# Fitting a nanobody to nuclear transport factor 2

How does a binder cover a patch of aromatic and aliphatic side chains while also satisfying the charges and backbone groups around it? That is the problem posed by this site on nuclear transport factor 2 from Periophthalmus magnuspinnatus.

Target sequence: MFSQKQHQEEAQQVGSQFVRYYYNLFDTDRQQLQNLYTPESLLYWHGEVCRGSTQISSGITNLPFNKIVHVITTDDHQLTPQNYILSMVIGQLQMDSNRPVNFHETFLLKKESQSWMLINQAFRFTS

Starting nanobody: EVQLVESGGGLVQAGGSLRLSCVASGITRDSYMMAWYRQPPGNERDWVATIILDDTSYADSVKGRFTVSRDNAKNTLYLQMNSLEPEDTATYYCWDFDYMIWGQGTLVTVSS

Every structure and binding outcome here is a prediction, with no measurement behind it. Residues are numbered sequentially along each chain, without an antibody numbering scheme.

At the start, the binder's CDR3 lies against target W45, L63, P64, F65 and F125. CDR1 reaches the target's C-terminal residues, and CDR2 meets its loop around N98 and R99. Each trial alters the incumbent, the best design so far.

## Trial 1

What does Y99I do to the interaction with the target?

Result: It loosens the predicted interaction. In CDR3, Y99 rests against target E48, whereas isoleucine finds no steady partner, and binder F97 loses target F65. The shorter, branched side chain probably lacks the reach.

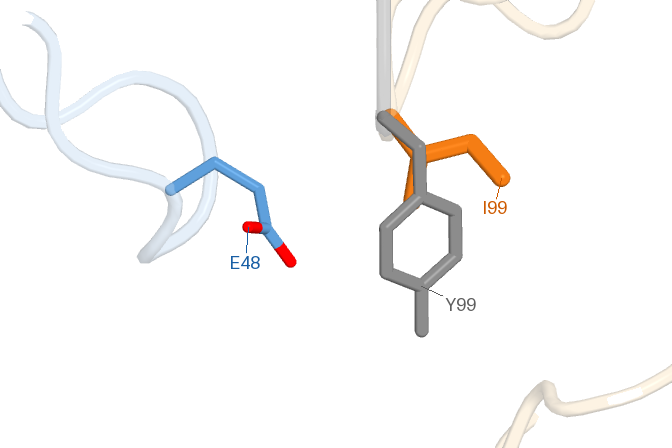
Y99I beside target E48, with the old side chain gray, the new one orange and target residues blue. The close-ups each come from a single predicted structure, whose polar contacts are dashed; the discussion ignores those that don't recur across predictions.

## Trial 2

Would F97L help or hurt the interaction?

Result: Neither, in the prediction, so F97 stays. Leucine keeps this CDR3 position's backbone hydrogen bond to target W45 and still touches F65 and F125, trading P64 for W45 packing. Another sizeable hydrophobe apparently serves here.

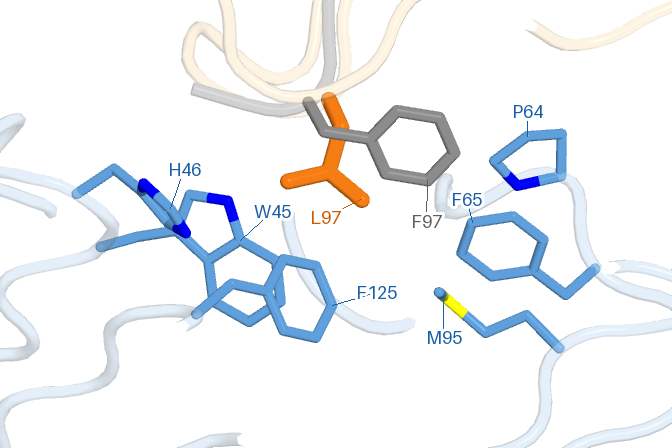
F97L among target W45, P64, F65 and F125.

## Trial 3

Does Y32I make the association less stable?

Result: Yes, predicted stability falls. Y32 in CDR1 lies along target F125, T126 and S127, hydrogen bonding to the backbone of the last two. Isoleucine cannot make those side-chain bonds, and its branching may fit poorly, but the model settles on no reliable pose.

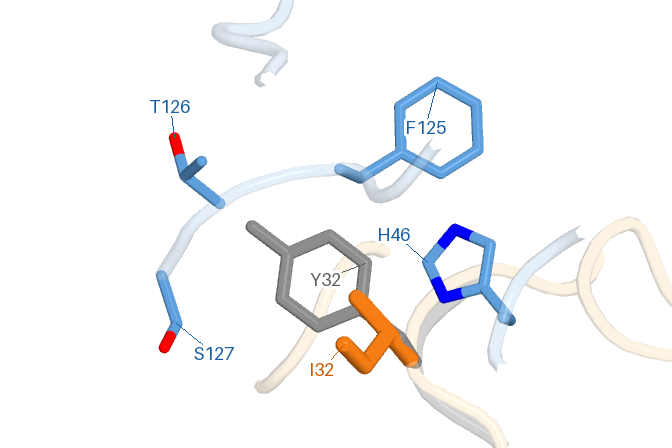
Y32I near target F125, T126 and S127.

## Trial 4

True or false: S31L with M100R would outperform the incumbent.

Result: True, in the prediction, and the pair becomes the incumbent. Position 31 in CDR1 has no steady contact either way. In CDR3, arginine lies against target W45, G59 and L63 as methionine does, plausibly using its long aliphatic stem. Binder W95 gains target F65 and binder F97 gains W45 and F123, although Y32 loses some of its hold. Neither change can be credited alone.

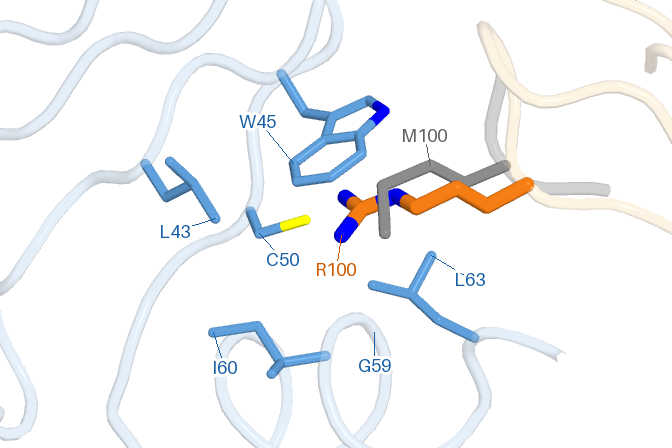
M100R beside target W45, G59 and L63.

## Trial 5

Does D55E with R100Q impair binding?

Result: Yes, predicted binding is badly impaired. D55 in CDR2 only grazes target R99, while R100 covers target W45, G59 and L63. Glutamine shortens that side chain and removes its charge, but with no trustworthy pose the cause remains open.

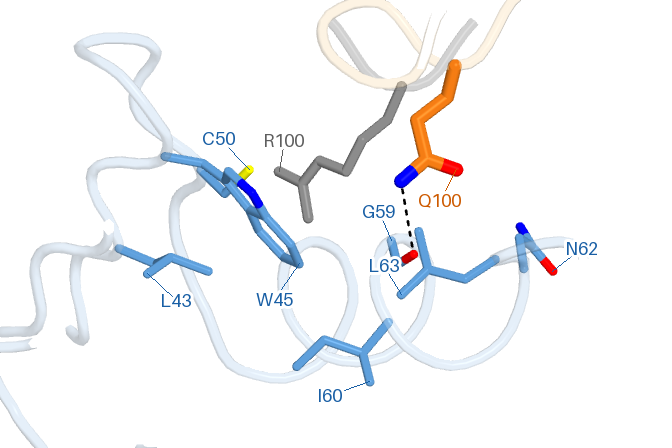
R100Q beside target W45, G59 and L63.

## Trial 6

What does F97H do to the interaction?

Result: It greatly loosens the predicted interaction, leaving no reliable pose. F97 sits among target W45, F65, M95, F123 and F125. Histidine keeps a ring but brings polar nitrogens, which are probably costly to bury in this hydrophobic pocket.

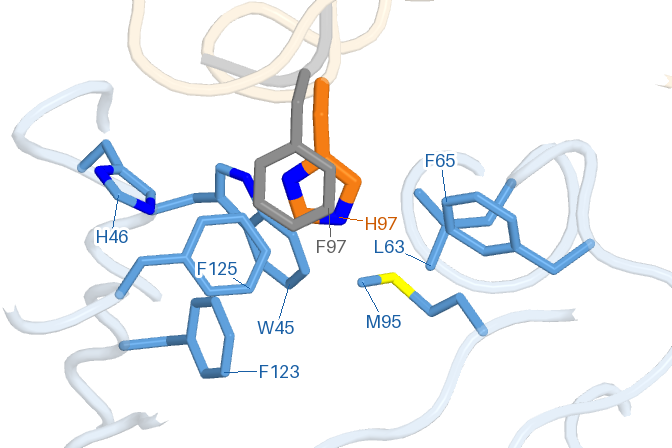
F97H among target W45, F65, M95, F123 and F125.

## Trial 7

Would R29S, D55E, F97L and Y99Q together help or hurt?

Result: They are predicted to hurt severely. Serine removes the salt bridge from R29 in CDR1 to target E48, and glutamine removes the ring resting on that same glutamate. The pocket residue and the acid near target R99 also change. Without a dependable pose, these effects cannot be separated.

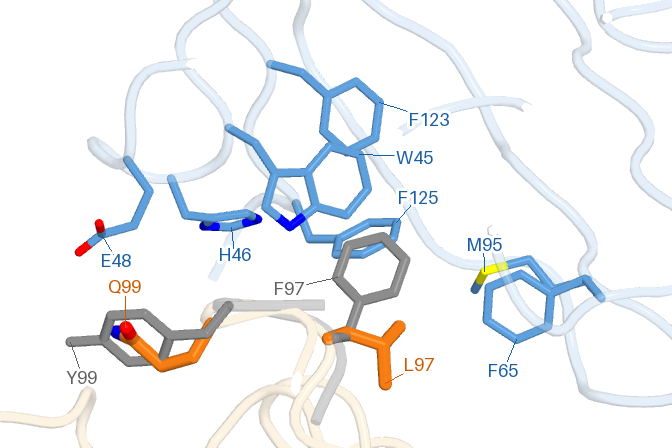
F97L and Y99Q near target W45, E48, F65 and F125.

## Trial 8

Do I52L and R100M make the association less stable?

Result: Yes, the modelled association weakens. Leucine in CDR2 sits more firmly on target V101, but methionine loses target G59. The contacts that binder W95 and F97 gain in trial 4 also disappear, suggesting that arginine may help seat CDR3.

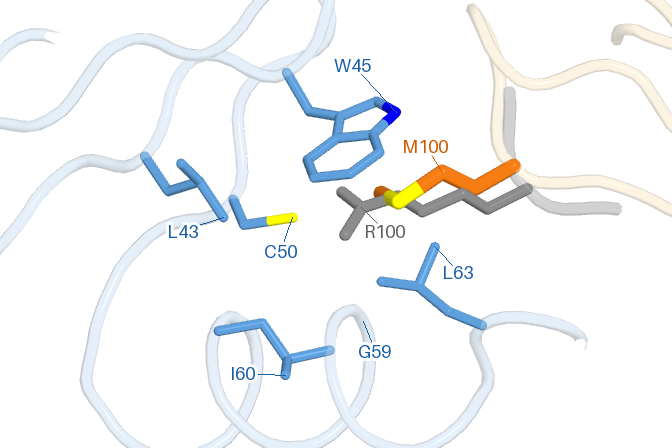
R100M beside target W45, G59 and L63.

## Trial 9

True or false: F97A with Y99R would outperform the incumbent.

Result: False, it is predicted to underperform. Alanine retains the backbone bond to target W45 but vacates the pocket. The new arginine touches target E48 without forming a salt bridge. Binder D55 gains one with target R99, which apparently cannot make up for the lost packing.

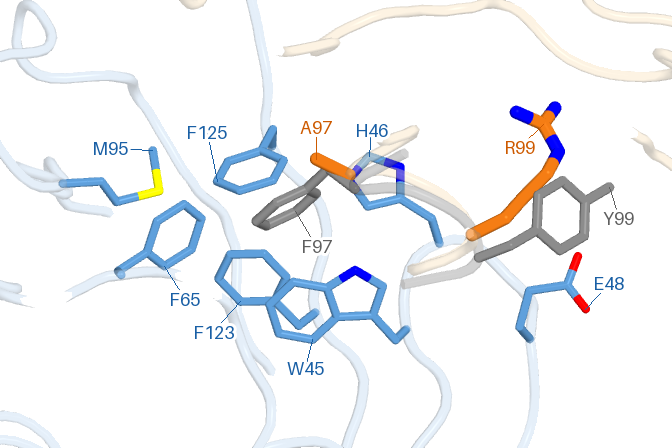
F97A and Y99R near target W45, E48, F65 and F125.

## Trial 10

Do Y32S, F97W, Y99F and R100S impair binding?

Result: Yes, computed binding suffers. Tryptophan keeps the pocket contacts and adds target L63, while phenylalanine still meets target E48. However, S32 loses target F125 and S127, and S100 merely brushes G59. Those losses may outweigh a well-filled pocket, so tryptophan itself remains unjudged.

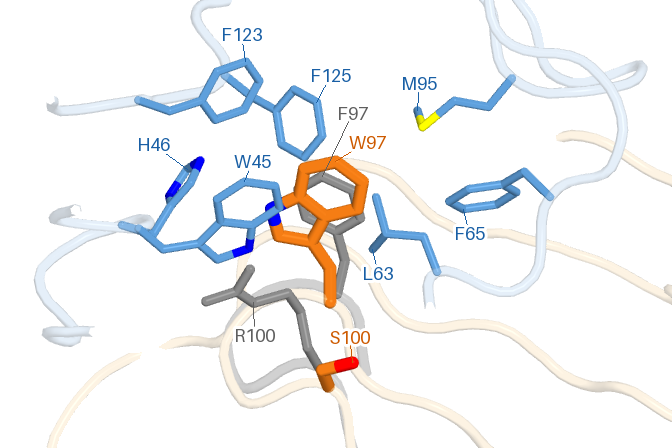
F97W and R100S near target W45, L63, F65 and F125.

## Trial 11

What do S57L and F97M do to the interaction?

Result: They loosen it in the model. Leucine in CDR2 now lies against target N98 and R99, a polar setting for a hydrocarbon. Methionine keeps most of the pocket but misses target F123. Either could be costly, despite a salt bridge gained between binder D55 and target R99.

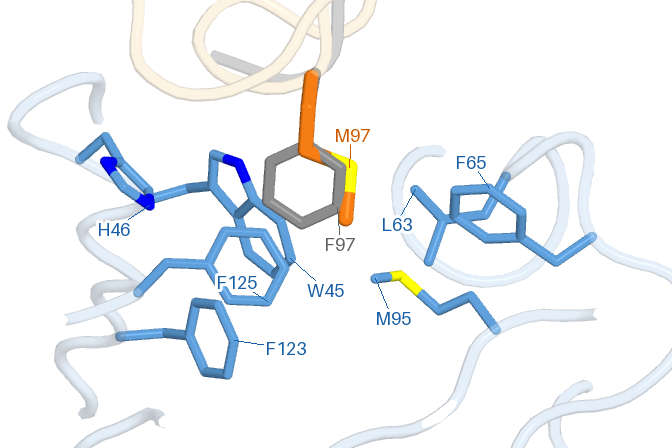
F97M among target W45, F65, M95, F123 and F125.

## Trial 12

Would Y32I, T56I, F97L and Y99N together help or hurt?

Result: They hurt greatly in the prediction, and no credible pose emerges. Y32I is already unfavorable alone. Here the rings facing the pocket and target E48 go too, and CDR2 changes where T56 makes a backbone hydrogen bond to target R99.

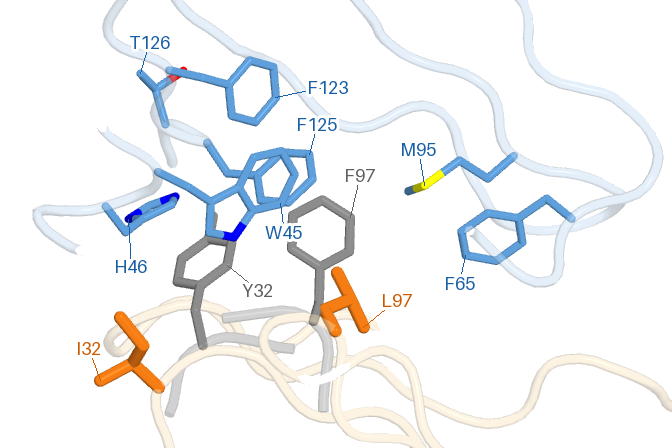
F97L and Y32I near target W45, F65, F125 and T126.

## Trial 13

Do S57N and R100M make the association less stable?

Result: Yes, it is predicted to be less stable. Where serine hardly reaches target N98, asparagine hydrogen bonds to it and to the backbone of target S97. Methionine keeps arginine's packing partners. The contacts do not explain the decline.

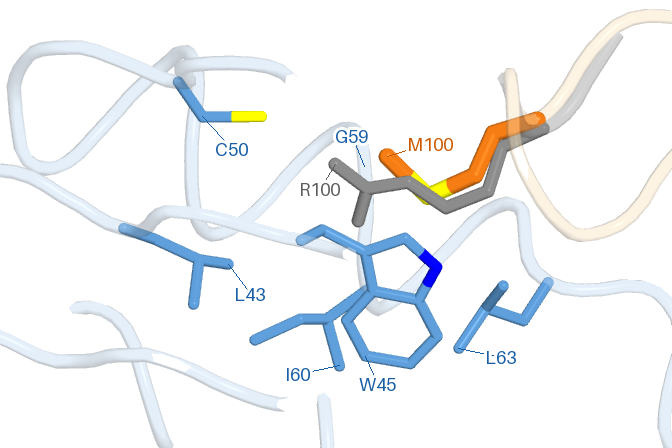
R100M beside target W45, G59 and L63.

## Trial 14

True or false: R29Q, Y32L, T56Q and R100F together would outperform the incumbent.

Result: False, predicted binding is far worse. Glutamine at 29 cannot form the salt bridge to target E48, leucine cannot replace tyrosine's bond to target S127, and a rigid ring replaces flexible R100. With T56 also changed and the pose uncertain, no single cause stands out.

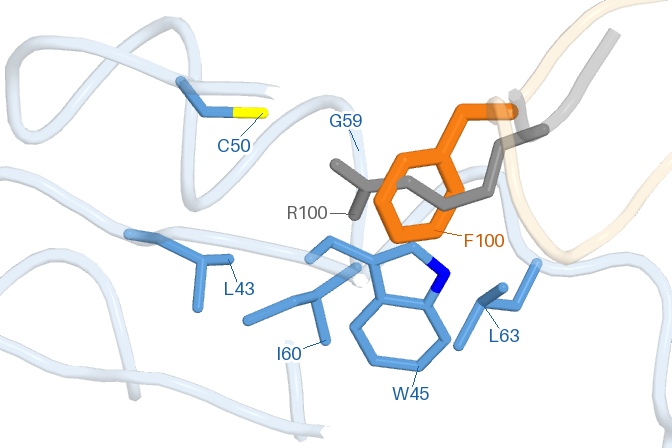
R100F beside target W45, G59 and L63.

## Trial 15

Does D55T impair binding?

Result: Yes, predicted binding is impaired. Threonine makes closer contact with target R99 but is neutral, and binder Y32 loses target F125. Aspartate's charge may attract the arginine even when the two hardly touch.

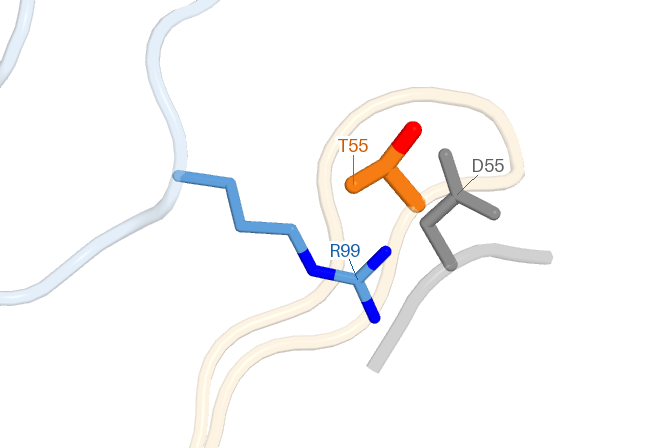
D55T beside target R99.

## Trial 16

What does L53R do to the interaction?

Result: It tightens the predicted interaction and is carried forward. This CDR2 leucine has no steady partner, and arginine only brushes target S127. Elsewhere, binder D55 forms a salt bridge with target R99 and framework Y37 bonds to the backbone of target P64, while binder M33 and W47 lose some packing. The benefit may be indirect, or reflect attraction to the target's C-terminus.

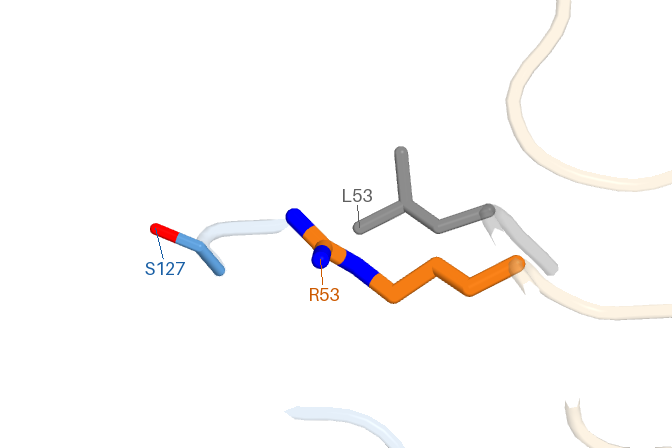
L53R beside target S127.

## Trial 17

Would R53G, S57N, D98T and R100M together help or hurt?

Result: They are expected to hurt. Glycine gives up target S127, and asparagine only skims the target's S97 to R99 loop. In CDR3, threonine loses aspartate's hydrogen bond to target H46, while methionine loses target L63 and arginine's bond to the G59 backbone. These losses plausibly add up.

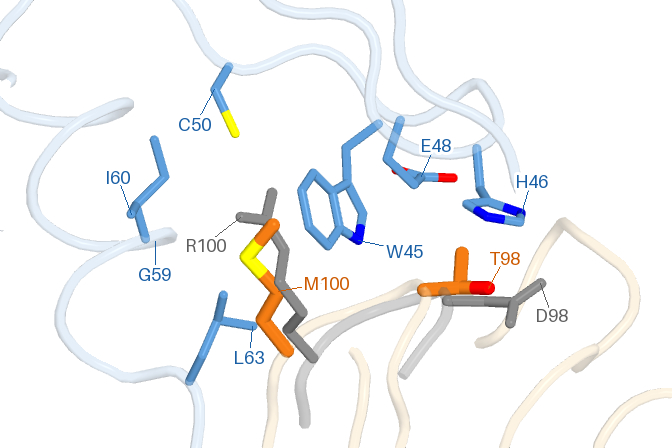
R100M and D98T near target W45, H46, G59 and L63.

## Trial 18

Do R29K, D30E, Y32A and M34Q, all in CDR1, make the association less stable?

Result: No, predicted stability rises, giving a new incumbent. Lysine preserves the salt bridge to target E48 and the bond to the H46 backbone. Positions 30 and 34 have no steady contact before or after. Alanine keeps target F125 but releases H46 and V101, while binder M33 gains F125 and binder F97 gains H46. A smaller residue may let its neighbors settle closer, though no change is isolated.

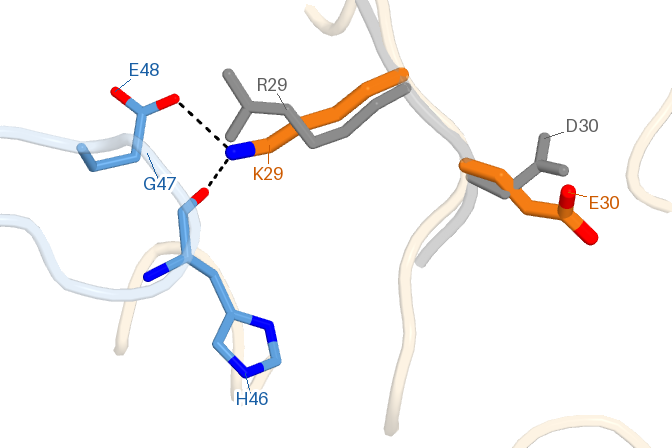
R29K and D30E near target H46, G47 and E48.

## Trial 19

True or false: K29R, A32Y, S57N and R100M together would outperform the incumbent.

Result: False, the variant is predicted to fall far short. R29 keeps the bridge to target E48, Y32 adds target H46 and T126, and N57 hydrogen bonds to target R99. Against that, methionine loses the bond to target G59, binder Y37 loses its bond to target P64, and binder M33 loses target F65. The contacts hardly account for so large a drop.

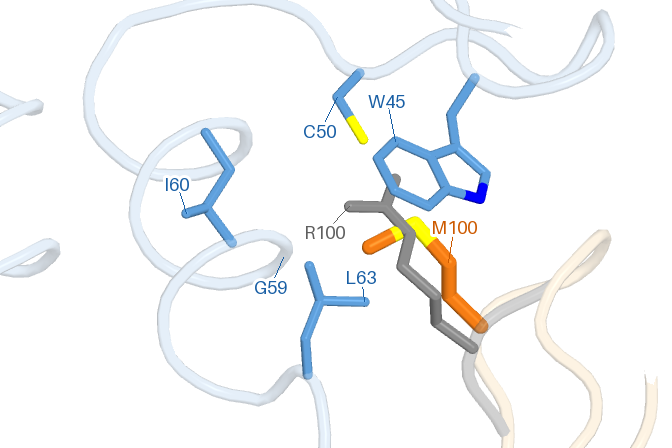
R100M beside target W45, G59 and L63.

## What this target wants

The best design comes from trial 18 and carries R29K, D30E, S31L, Y32A, M34Q, L53R and M100R. It has a confidently modelled interface and is predicted to bind far better than the start.

Final nanobody: EVQLVESGGGLVQAGGSLRLSCVASGITKELAMQAWYRQPPGNERDWVATIIRDDTSYADSVKGRFTVSRDNAKNTLYLQMNSLEPEDTATYYCWDFDYRIWGQGTLVTVSS

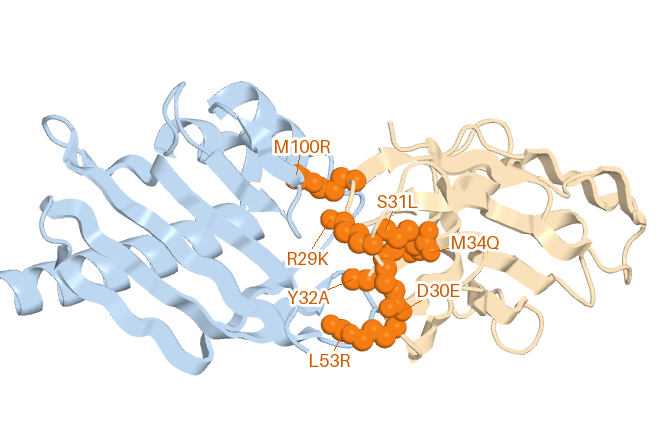
The final complex, with the target pale blue, the binder pale orange and side chains that differ from the start as orange spheres.

The predictions favor a large hydrophobic residue at binder position 97, filling the pocket of target W45, F65, M95, F123 and F125. Phenylalanine serves throughout, and leucine ties with it in the starting design. Binder M33, Y37, W95 and W102 extend the cover over target F125, F65 and P64.

Around that core, the models favor a positive residue at binder 29 and tyrosine at 99 for target E48, aspartate at 55 for target R99, and arginine at 53 near the target's C-terminus. The best design also keeps binder D98 against target H46 and R100 along target W45, G59 and L63. Every design replacing that arginine fares worse, though always with other changes. Binder position 32 can be small, at least alongside the other CDR1 changes.

The predictions argue against histidine in the pocket, isoleucine at binder 32 or 99, and threonine in place of the acid at 55. They also caution against chasing extra contacts with the target's N98 loop, since every variant enlarging binder S57, always in combination, is predicted to bind less well.